An exposed β-strand on a protein surface poses a chemical problem: its backbone and the acidic side chains around it are already well served by water. A binder has to replace those interactions while also fitting the nonpolar patches in between. The target here, the Rieske iron-sulfur subunit of the cytochrome bc1 complex from an unclassified Citricoccus, offers such a site.

Target sequence: MLGGAGLAAVALAGCTDQLRNQQSAPSRHVGGTPTRVLPAADLPAGTSASVEVEGRTLLLRRESAGTVHAFSAVCTHQGCTVAPATEAGRDVFACPCHGSHFAVDTGVPFGGPARRPLTAFTAAVDGDWVTVTL

Starting 66-residue minibinder: DEVVVEVFIRHRGVRILLHPRFPAYRARRDIRRFVRGLLRRRRGGILLVEITYRGRTRRHLFDNHQ

Predicted complex (target, then binder):
């Protein structure tokens, strides 16, 4: 009758390494090559986006004509894919799995279980393109 | 007073989600112009565009081959 409860606690060693790797993700991505990810006209000021580039999902925020921010969409809680959303008039990056919320300008968590910022990437508006250094 | 819309694009297997803002009093015109620009910049292949505006979602499928 109660035999199932004791077995669940035992085999987590392999999963711990994956969780530690996600928890160890750097707050800033270093190095790489500027890569065109989205036409600048697709991301006017005040627009948030997610875009798939080179096997990554990136979150973008265009704050002004000359200012764009980019982050990994990998949630720092358990690795779910974070997406742009608008909640009660506020633009956020929201994780659908456990309700983590991140500020669109900094990637810093402000709600839910995540405790570390999304990994930030260097991004720029370069001519007609938004670029992200990958 | 602004309207935030959700624009989902799938083109050549690449997925893009955009959350642009438009002034509410001219949102329909501005959304059409924005979407027209998206389509012009994405030639070739089939383009799925989903637009959610004022709680209504419309799906647009374009065969954007020449």
């Amino acid at each position: 009758m109660l035999g199932g409860a004791g077995l669940a606690a035992v085999a987590l060693a392999g999963c711990t390494d994956q969780l530690r790797n996600q928890q160890s993700a750097p707050s800033r991505h270093v190095g790489g090559t500027p890569t065109r990810v989205l036409p600048a006209a697709d991301l006017p000021a005040g627009t948030s986006a997610s875009v798939e580039v080179e096997g990554r999902t990136l979150l973008l925020r265009r704050e002004s004509a000359g200012t764009v921010h980019a982050f990994s969409a990998v949630c720092t809680h358990q690795g779910c894919t974070v997406a742009p959303a608008t909640e009660a008039g506020r633009d956020v990056f929201a994780c659908p799995c456990h309700g983590s919320h991140f500020a669109v300008d900094t990637g810093v968590p402000f709600g839910g279980p995540a405790r570390r910022p999304l990994t930030a990437f260097t991004a720029a508006v370069d001519g007609d393109w938004v670029t992200v250094t990958l | 007073d602004e309207v935030v819309v959700e624009v989902f694009i799938r083109h050549r297997g690449v997925r893009i989600l955009l959350h642009p803002r438009f002034p509410a009093y001219r949102a329909r015109r501005d959304i059409r112009r924005f979407v027209r620009g998206l389509l012009r910049r994405r030639r070739g292949g089939i383009l799925l565009v989903e637009i959610t505006y004022r709680g209504r979602t419309r799906r647009h499928l374009f065969d954007n081959h020449q």

None of these binders has been made or assayed, so every structure and binding effect is a prediction. The starting design lays its second strand along target residues S48 to E52 and rests its helix near target D42. Each variant makes one substitution in the baseline, the best design so far, and is compared with it.

Q: Would F to Q at position 34 tighten or loosen the predicted grip on the target?

A: Loosen it, greatly. In the binder's helix, F34 lies against target D42 and P44; with glutamine, no reliable bound arrangement emerges. An aromatic ring suits proline's nonpolar surface, and a flexible amide probably cannot replace it.

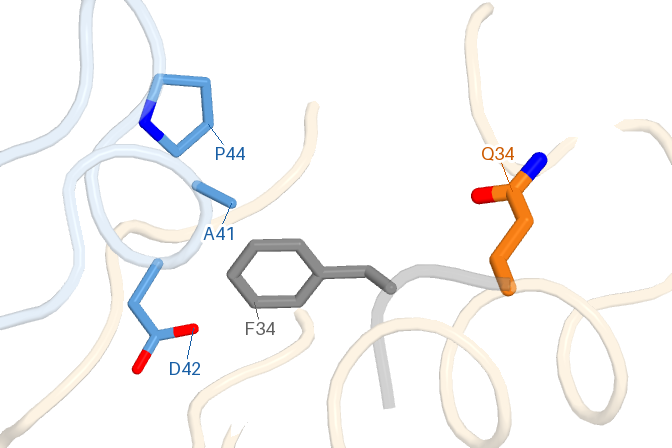
F to Q at position 34, overlaid on the baseline pose near target A41, D42 and P44, with the old side chain gray, the new one orange and target residues blue. Each close-up shows one of several predicted models, with close polar atoms joined by dashes; a bond that most other predictions lack is treated as absent in the text.

Q: What's the predicted effect of V to S at position 4 on binding?

A: Negative. V4, in the binder's first strand, only grazes target T86, and serine makes no lasting contact. So small a loss hardly explains the result; valine's preference for β-strands may help hold the binder in shape.

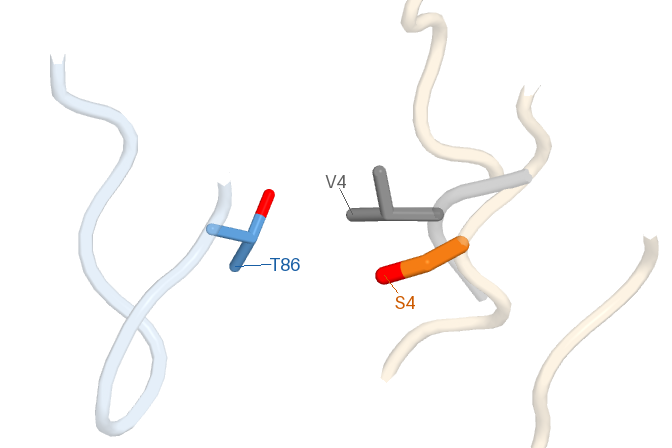
V to S at position 4, with target T86.

Q: R to H at position 21: keep or toss, going by predicted binding?

A: Toss; modelled binding worsens. R21, in the second strand, forms a salt bridge with target D91. Histidine still hydrogen-bonds to D91, but it is shorter and usually uncharged, which probably makes it a poorer partner for a carboxylate.

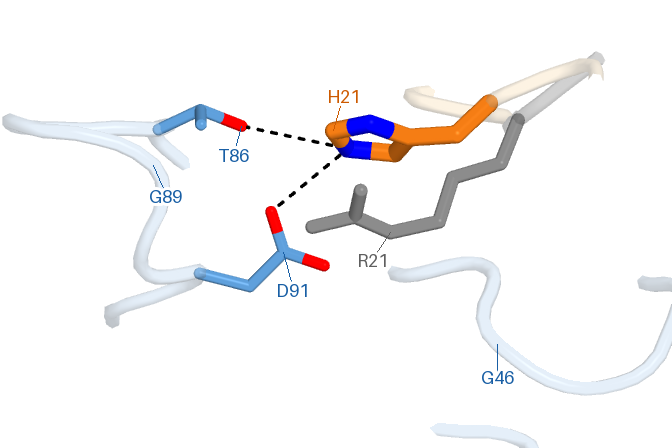
R to H at position 21, with target G46, T86, G89 and D91.

Q: Would R to D at position 41 be expected to tighten or loosen the hold?

A: Loosen it sharply. The binder's helical R41 rests on target P39 and A41 and forms a salt bridge with target D42. The aspartate variant has no dependable pose, plausibly because it shortens the side chain and sets one negative charge against another.

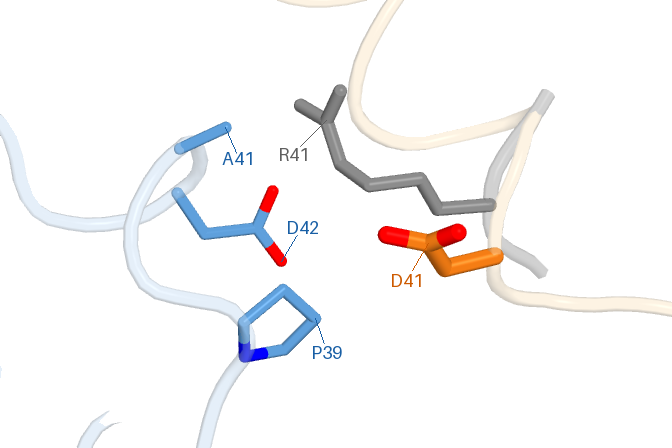
R to D at position 41, overlaid on the baseline pose near target P39, A41 and D42.

Q: What's the computed effect of G to H at position 13?

A: Negative, and strongly so. G13, in the loop before the binder's second strand, just brushes target E52, yet histidine leaves no credible complex. Contacts do not account for this. The loop may need backbone angles that glycine adopts more easily than other residues.

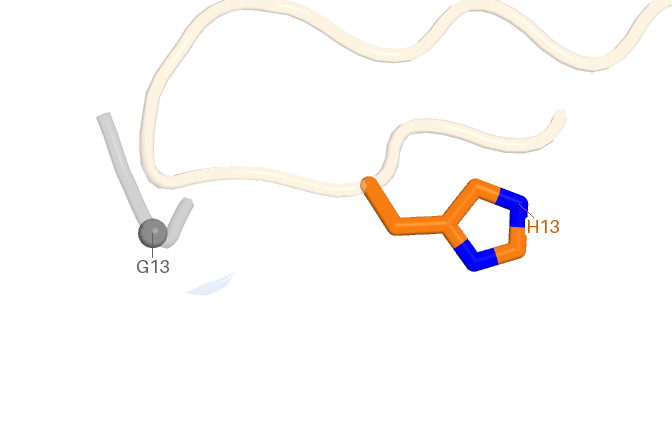
G to H at position 13, overlaid on the baseline pose, with no target residue near enough to draw.

Q: V to R at position 14: keep or toss, binding-wise?

A: Keep; predicted binding improves. V14, in the second strand, scarcely meets target E52, whereas arginine hydrogen-bonds to the backbone of target V37 and E52. Binder L18 also gains contact with target L38. Arginine's reach and hydrogen-bond donors seem to suit these exposed backbone groups. R14 joins the baseline.

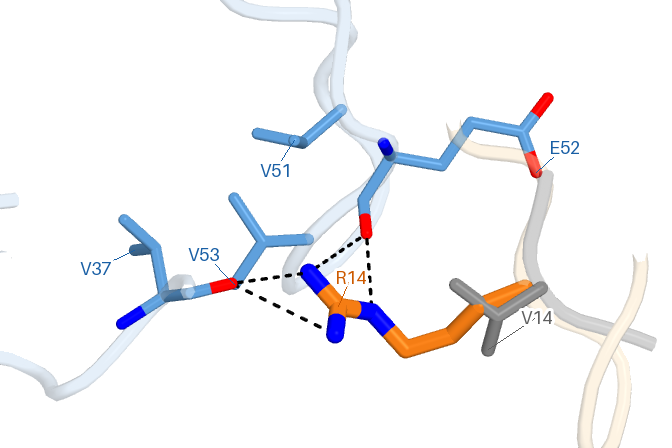
V to R at position 14, with target V37, V51, E52 and V53.

Q: Would F to Y at position 8 tighten or loosen the modelled grip?

A: Neither, likely. At this first-strand position, neither ring makes sustained contact with the target, so the added hydroxyl apparently has nothing to offer the interface. The baseline keeps F8.

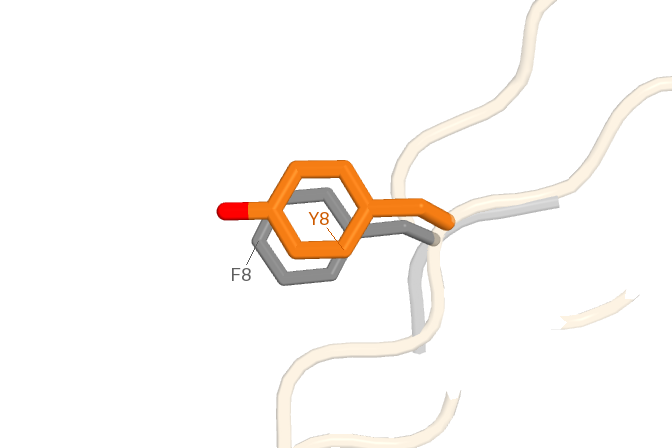
F to Y at position 8, with no target residue near enough to draw.

Q: What's the expected effect of R to Y at position 42 on binding?

A: Neutral. Binder R42, in the loop after the helix, forms a salt bridge with target D42. Tyrosine instead hydrogen-bonds to that aspartate and leans against it and target P39. Ring contact plus a hydrogen bond appears to be a fair trade for the charge. R42 stays.

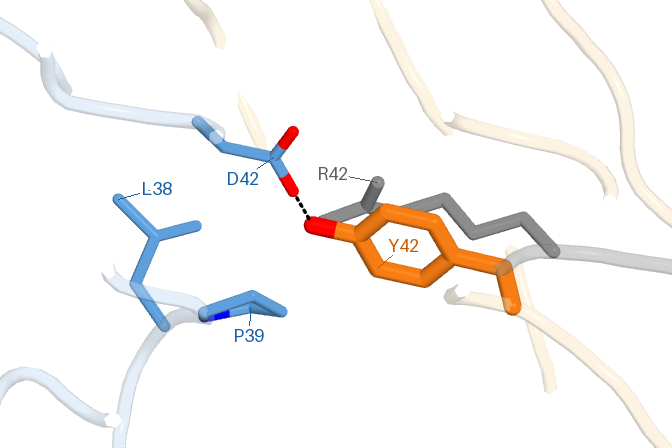
R to Y at position 42, with target L38, P39 and D42.

Q: L to Q at position 17: keep or toss, as far as predicted binding goes?

A: Either. Modelled binding is about the same. Glutamine preserves this second-strand residue's backbone hydrogen bond to target S50 but gives up leucine's contact with target P84. Elsewhere, binder R41 gains contact with target A41, while binder H19 loses contact with target A85. The backbone pairing seems to matter more than the side chain. L17 stays.

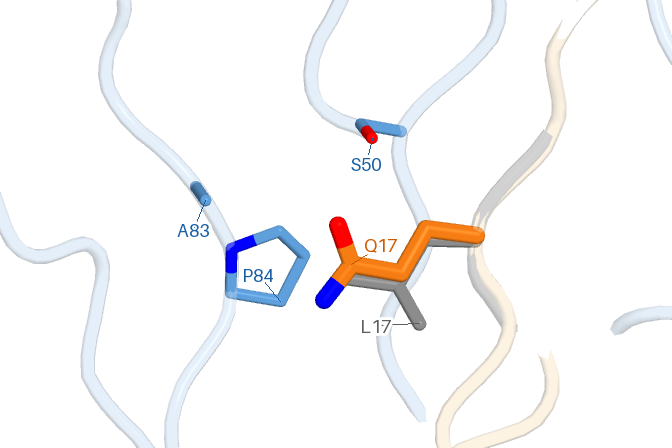
L to Q at position 17, with target S50, A83 and P84.

Q: Would R to L at position 21 tighten or loosen the computed grip?

A: Loosen it, by a lot. In this baseline, R21 hydrogen-bonds to the backbone of target G89 as well as forming its salt bridge with D91. Leucine's side chain can do neither, which may be why the variant finds no convincing pose.

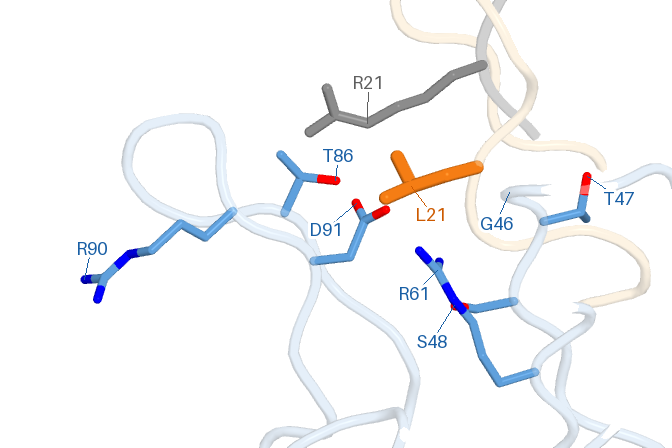
R to L at position 21, overlaid on the baseline pose near target G46, T47, S48, R61, T86, R90 and D91.

Q: How is H to F at position 19 predicted to affect binding?

A: Neutral. H19, in the second strand, pairs backbones with target S48 and nestles against S48, P84, A85 and T86. Phenylalanine retains the pairing and the P84 contact, suggesting that these are enough here. H19 stays.

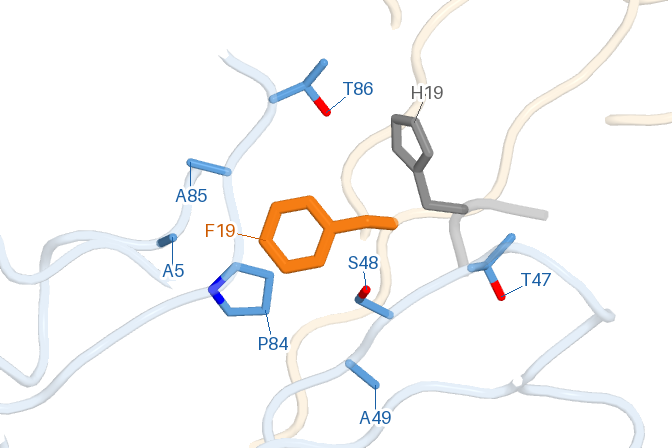
H to F at position 19, with target A5, T47, S48, A49, P84, A85 and T86.

Q: R to M at position 42: keep or toss for binding?

A: Toss; binding is predicted to worsen. The salt bridge to target D42 goes, and methionine only skims target L38 and D42. Since tyrosine is tolerated here, the likely problem is losing the charge without gaining a hydrogen bond or firm packing in return.

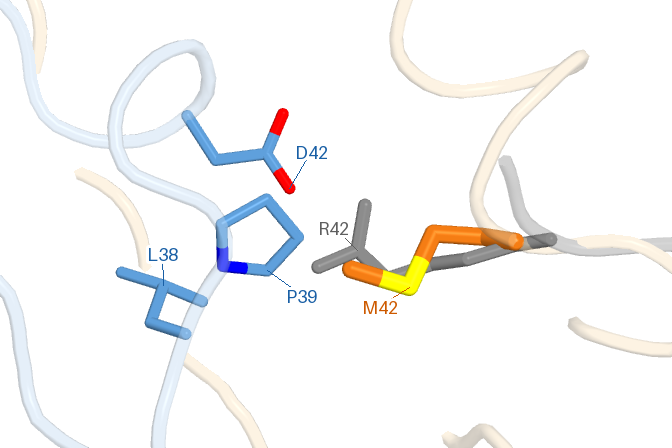
R to M at position 42, with target L38, P39 and D42.

Q: Would L to D at position 38 be expected to tighten or loosen the grip?

A: Loosen it severely. The binder's L38, in the helix, presses against target D42; with aspartate, no trustworthy pose is found. The substitution removes nonpolar bulk and probably brings like charges together. Aspartate is also a poor helix former.

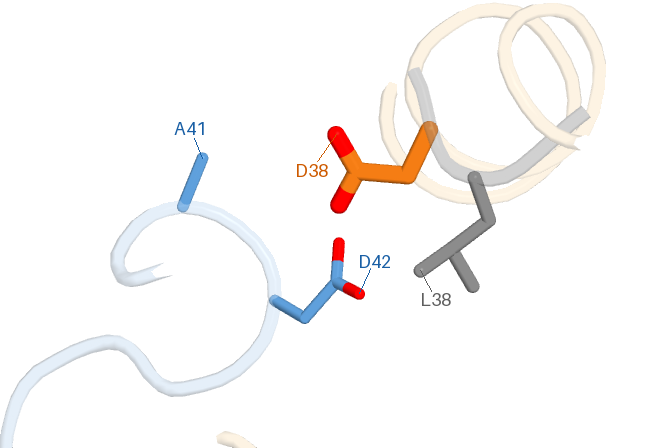
L to D at position 38, overlaid on the baseline pose near target A41 and D42.

Q: What's the modelled effect of R to V at position 21?

A: Negative. Arginine's bonds to target G89 and D91 give way to a faint touch on target T47. Valine, too, lacks the charge that D91 seems to favor, though the contacts do not show why it costs less than leucine.

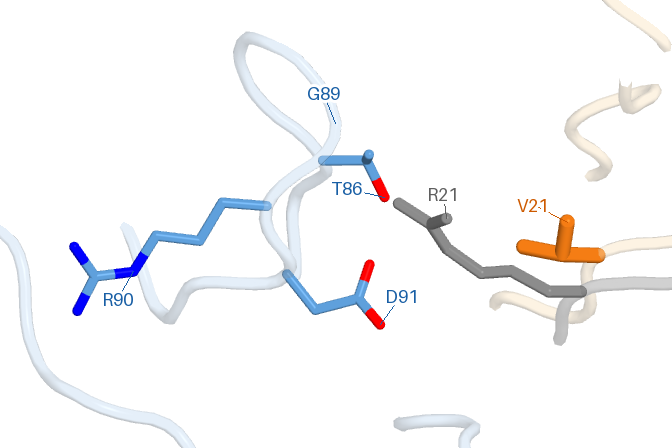
R to V at position 21, with target T86, G89, R90 and D91.

Q: P to I at position 20: keep or toss, on predicted binding?

A: Keep; computed binding improves. Both residues sit against target T47, but with isoleucine, the neighboring binder R21 also settles onto target T86. Proline restricts the backbone and fits strands poorly, whereas isoleucine favors them, so the second strand may now lie more comfortably. I20 joins R14 in the baseline.

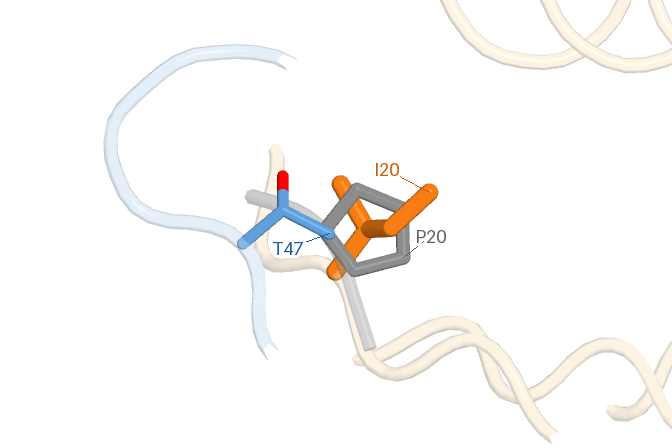
P to I at position 20, with target T47.

Q: With I20 in place, would R to L at position 21 tighten or loosen the predicted grip?

A: Loosen it, again greatly. R21 rests on target T86 and forms the salt bridge with D91, while leucine holds no stable contact. Binder R14 also loses its hydrogen bonds to the backbone of target V37 and E52, suggesting that the disturbance travels along the strand. R21 stays.

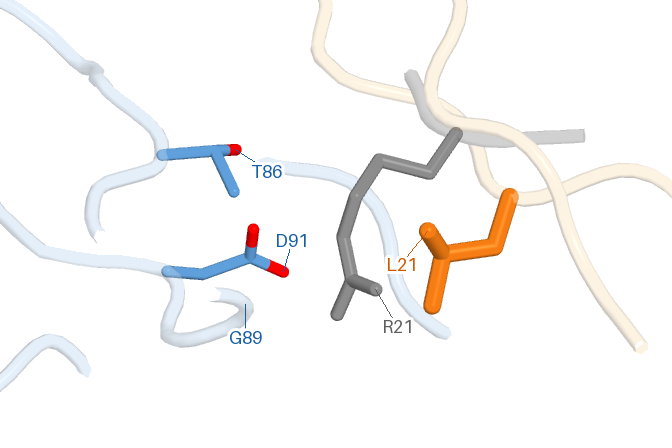
R to L at position 21, with target T86, G89 and D91.

The best design overall carries V to R at position 14 and P to I at position 20. It is predicted to bind better than the starting design, and its interface is modelled with confidence.

Final sequence: DEVVVEVFIRHRGRRILLHIRFPAYRARRDIRRFVRGLLRRRRGGILLVEITYRGRTRRHLFDNHQ

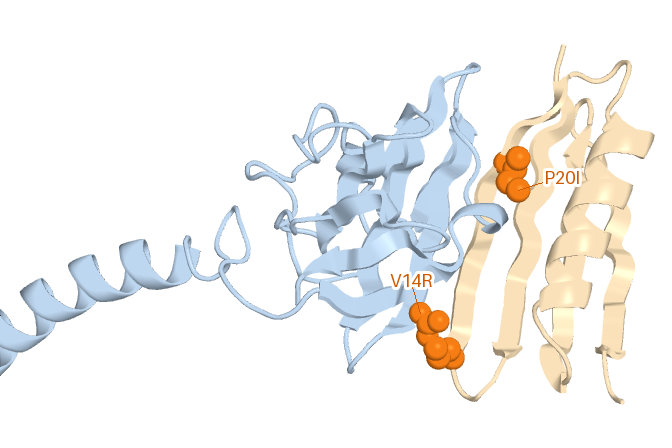
The final complex, with the target pale blue, the binder pale orange and the side chains that differ from the start as orange spheres.

For this target, the predictions favor a strand whose backbone at binder positions 15, 17 and 19 pairs with target E52, S50 and S48. The side chains at 17 and 19 have some latitude. Arginine is preferred at 14, for the target's backbone, and at 21, for target D91, with strand-friendly isoleucine at 20. Binder R15 pairs its charge with target E52, and binder I16 and L18 cover target L38, though these positions are not varied.

Around target D42, the predictions favor an aromatic ring at binder position 34, a nonpolar side chain at 38, arginine at 41, and a hydrogen-bond donor such as arginine or tyrosine at 42. They argue against acids facing that aspartate, against nonpolar residues at 21, and against casually replacing binder V4 or G13, which may support the fold despite their slight contact with the target.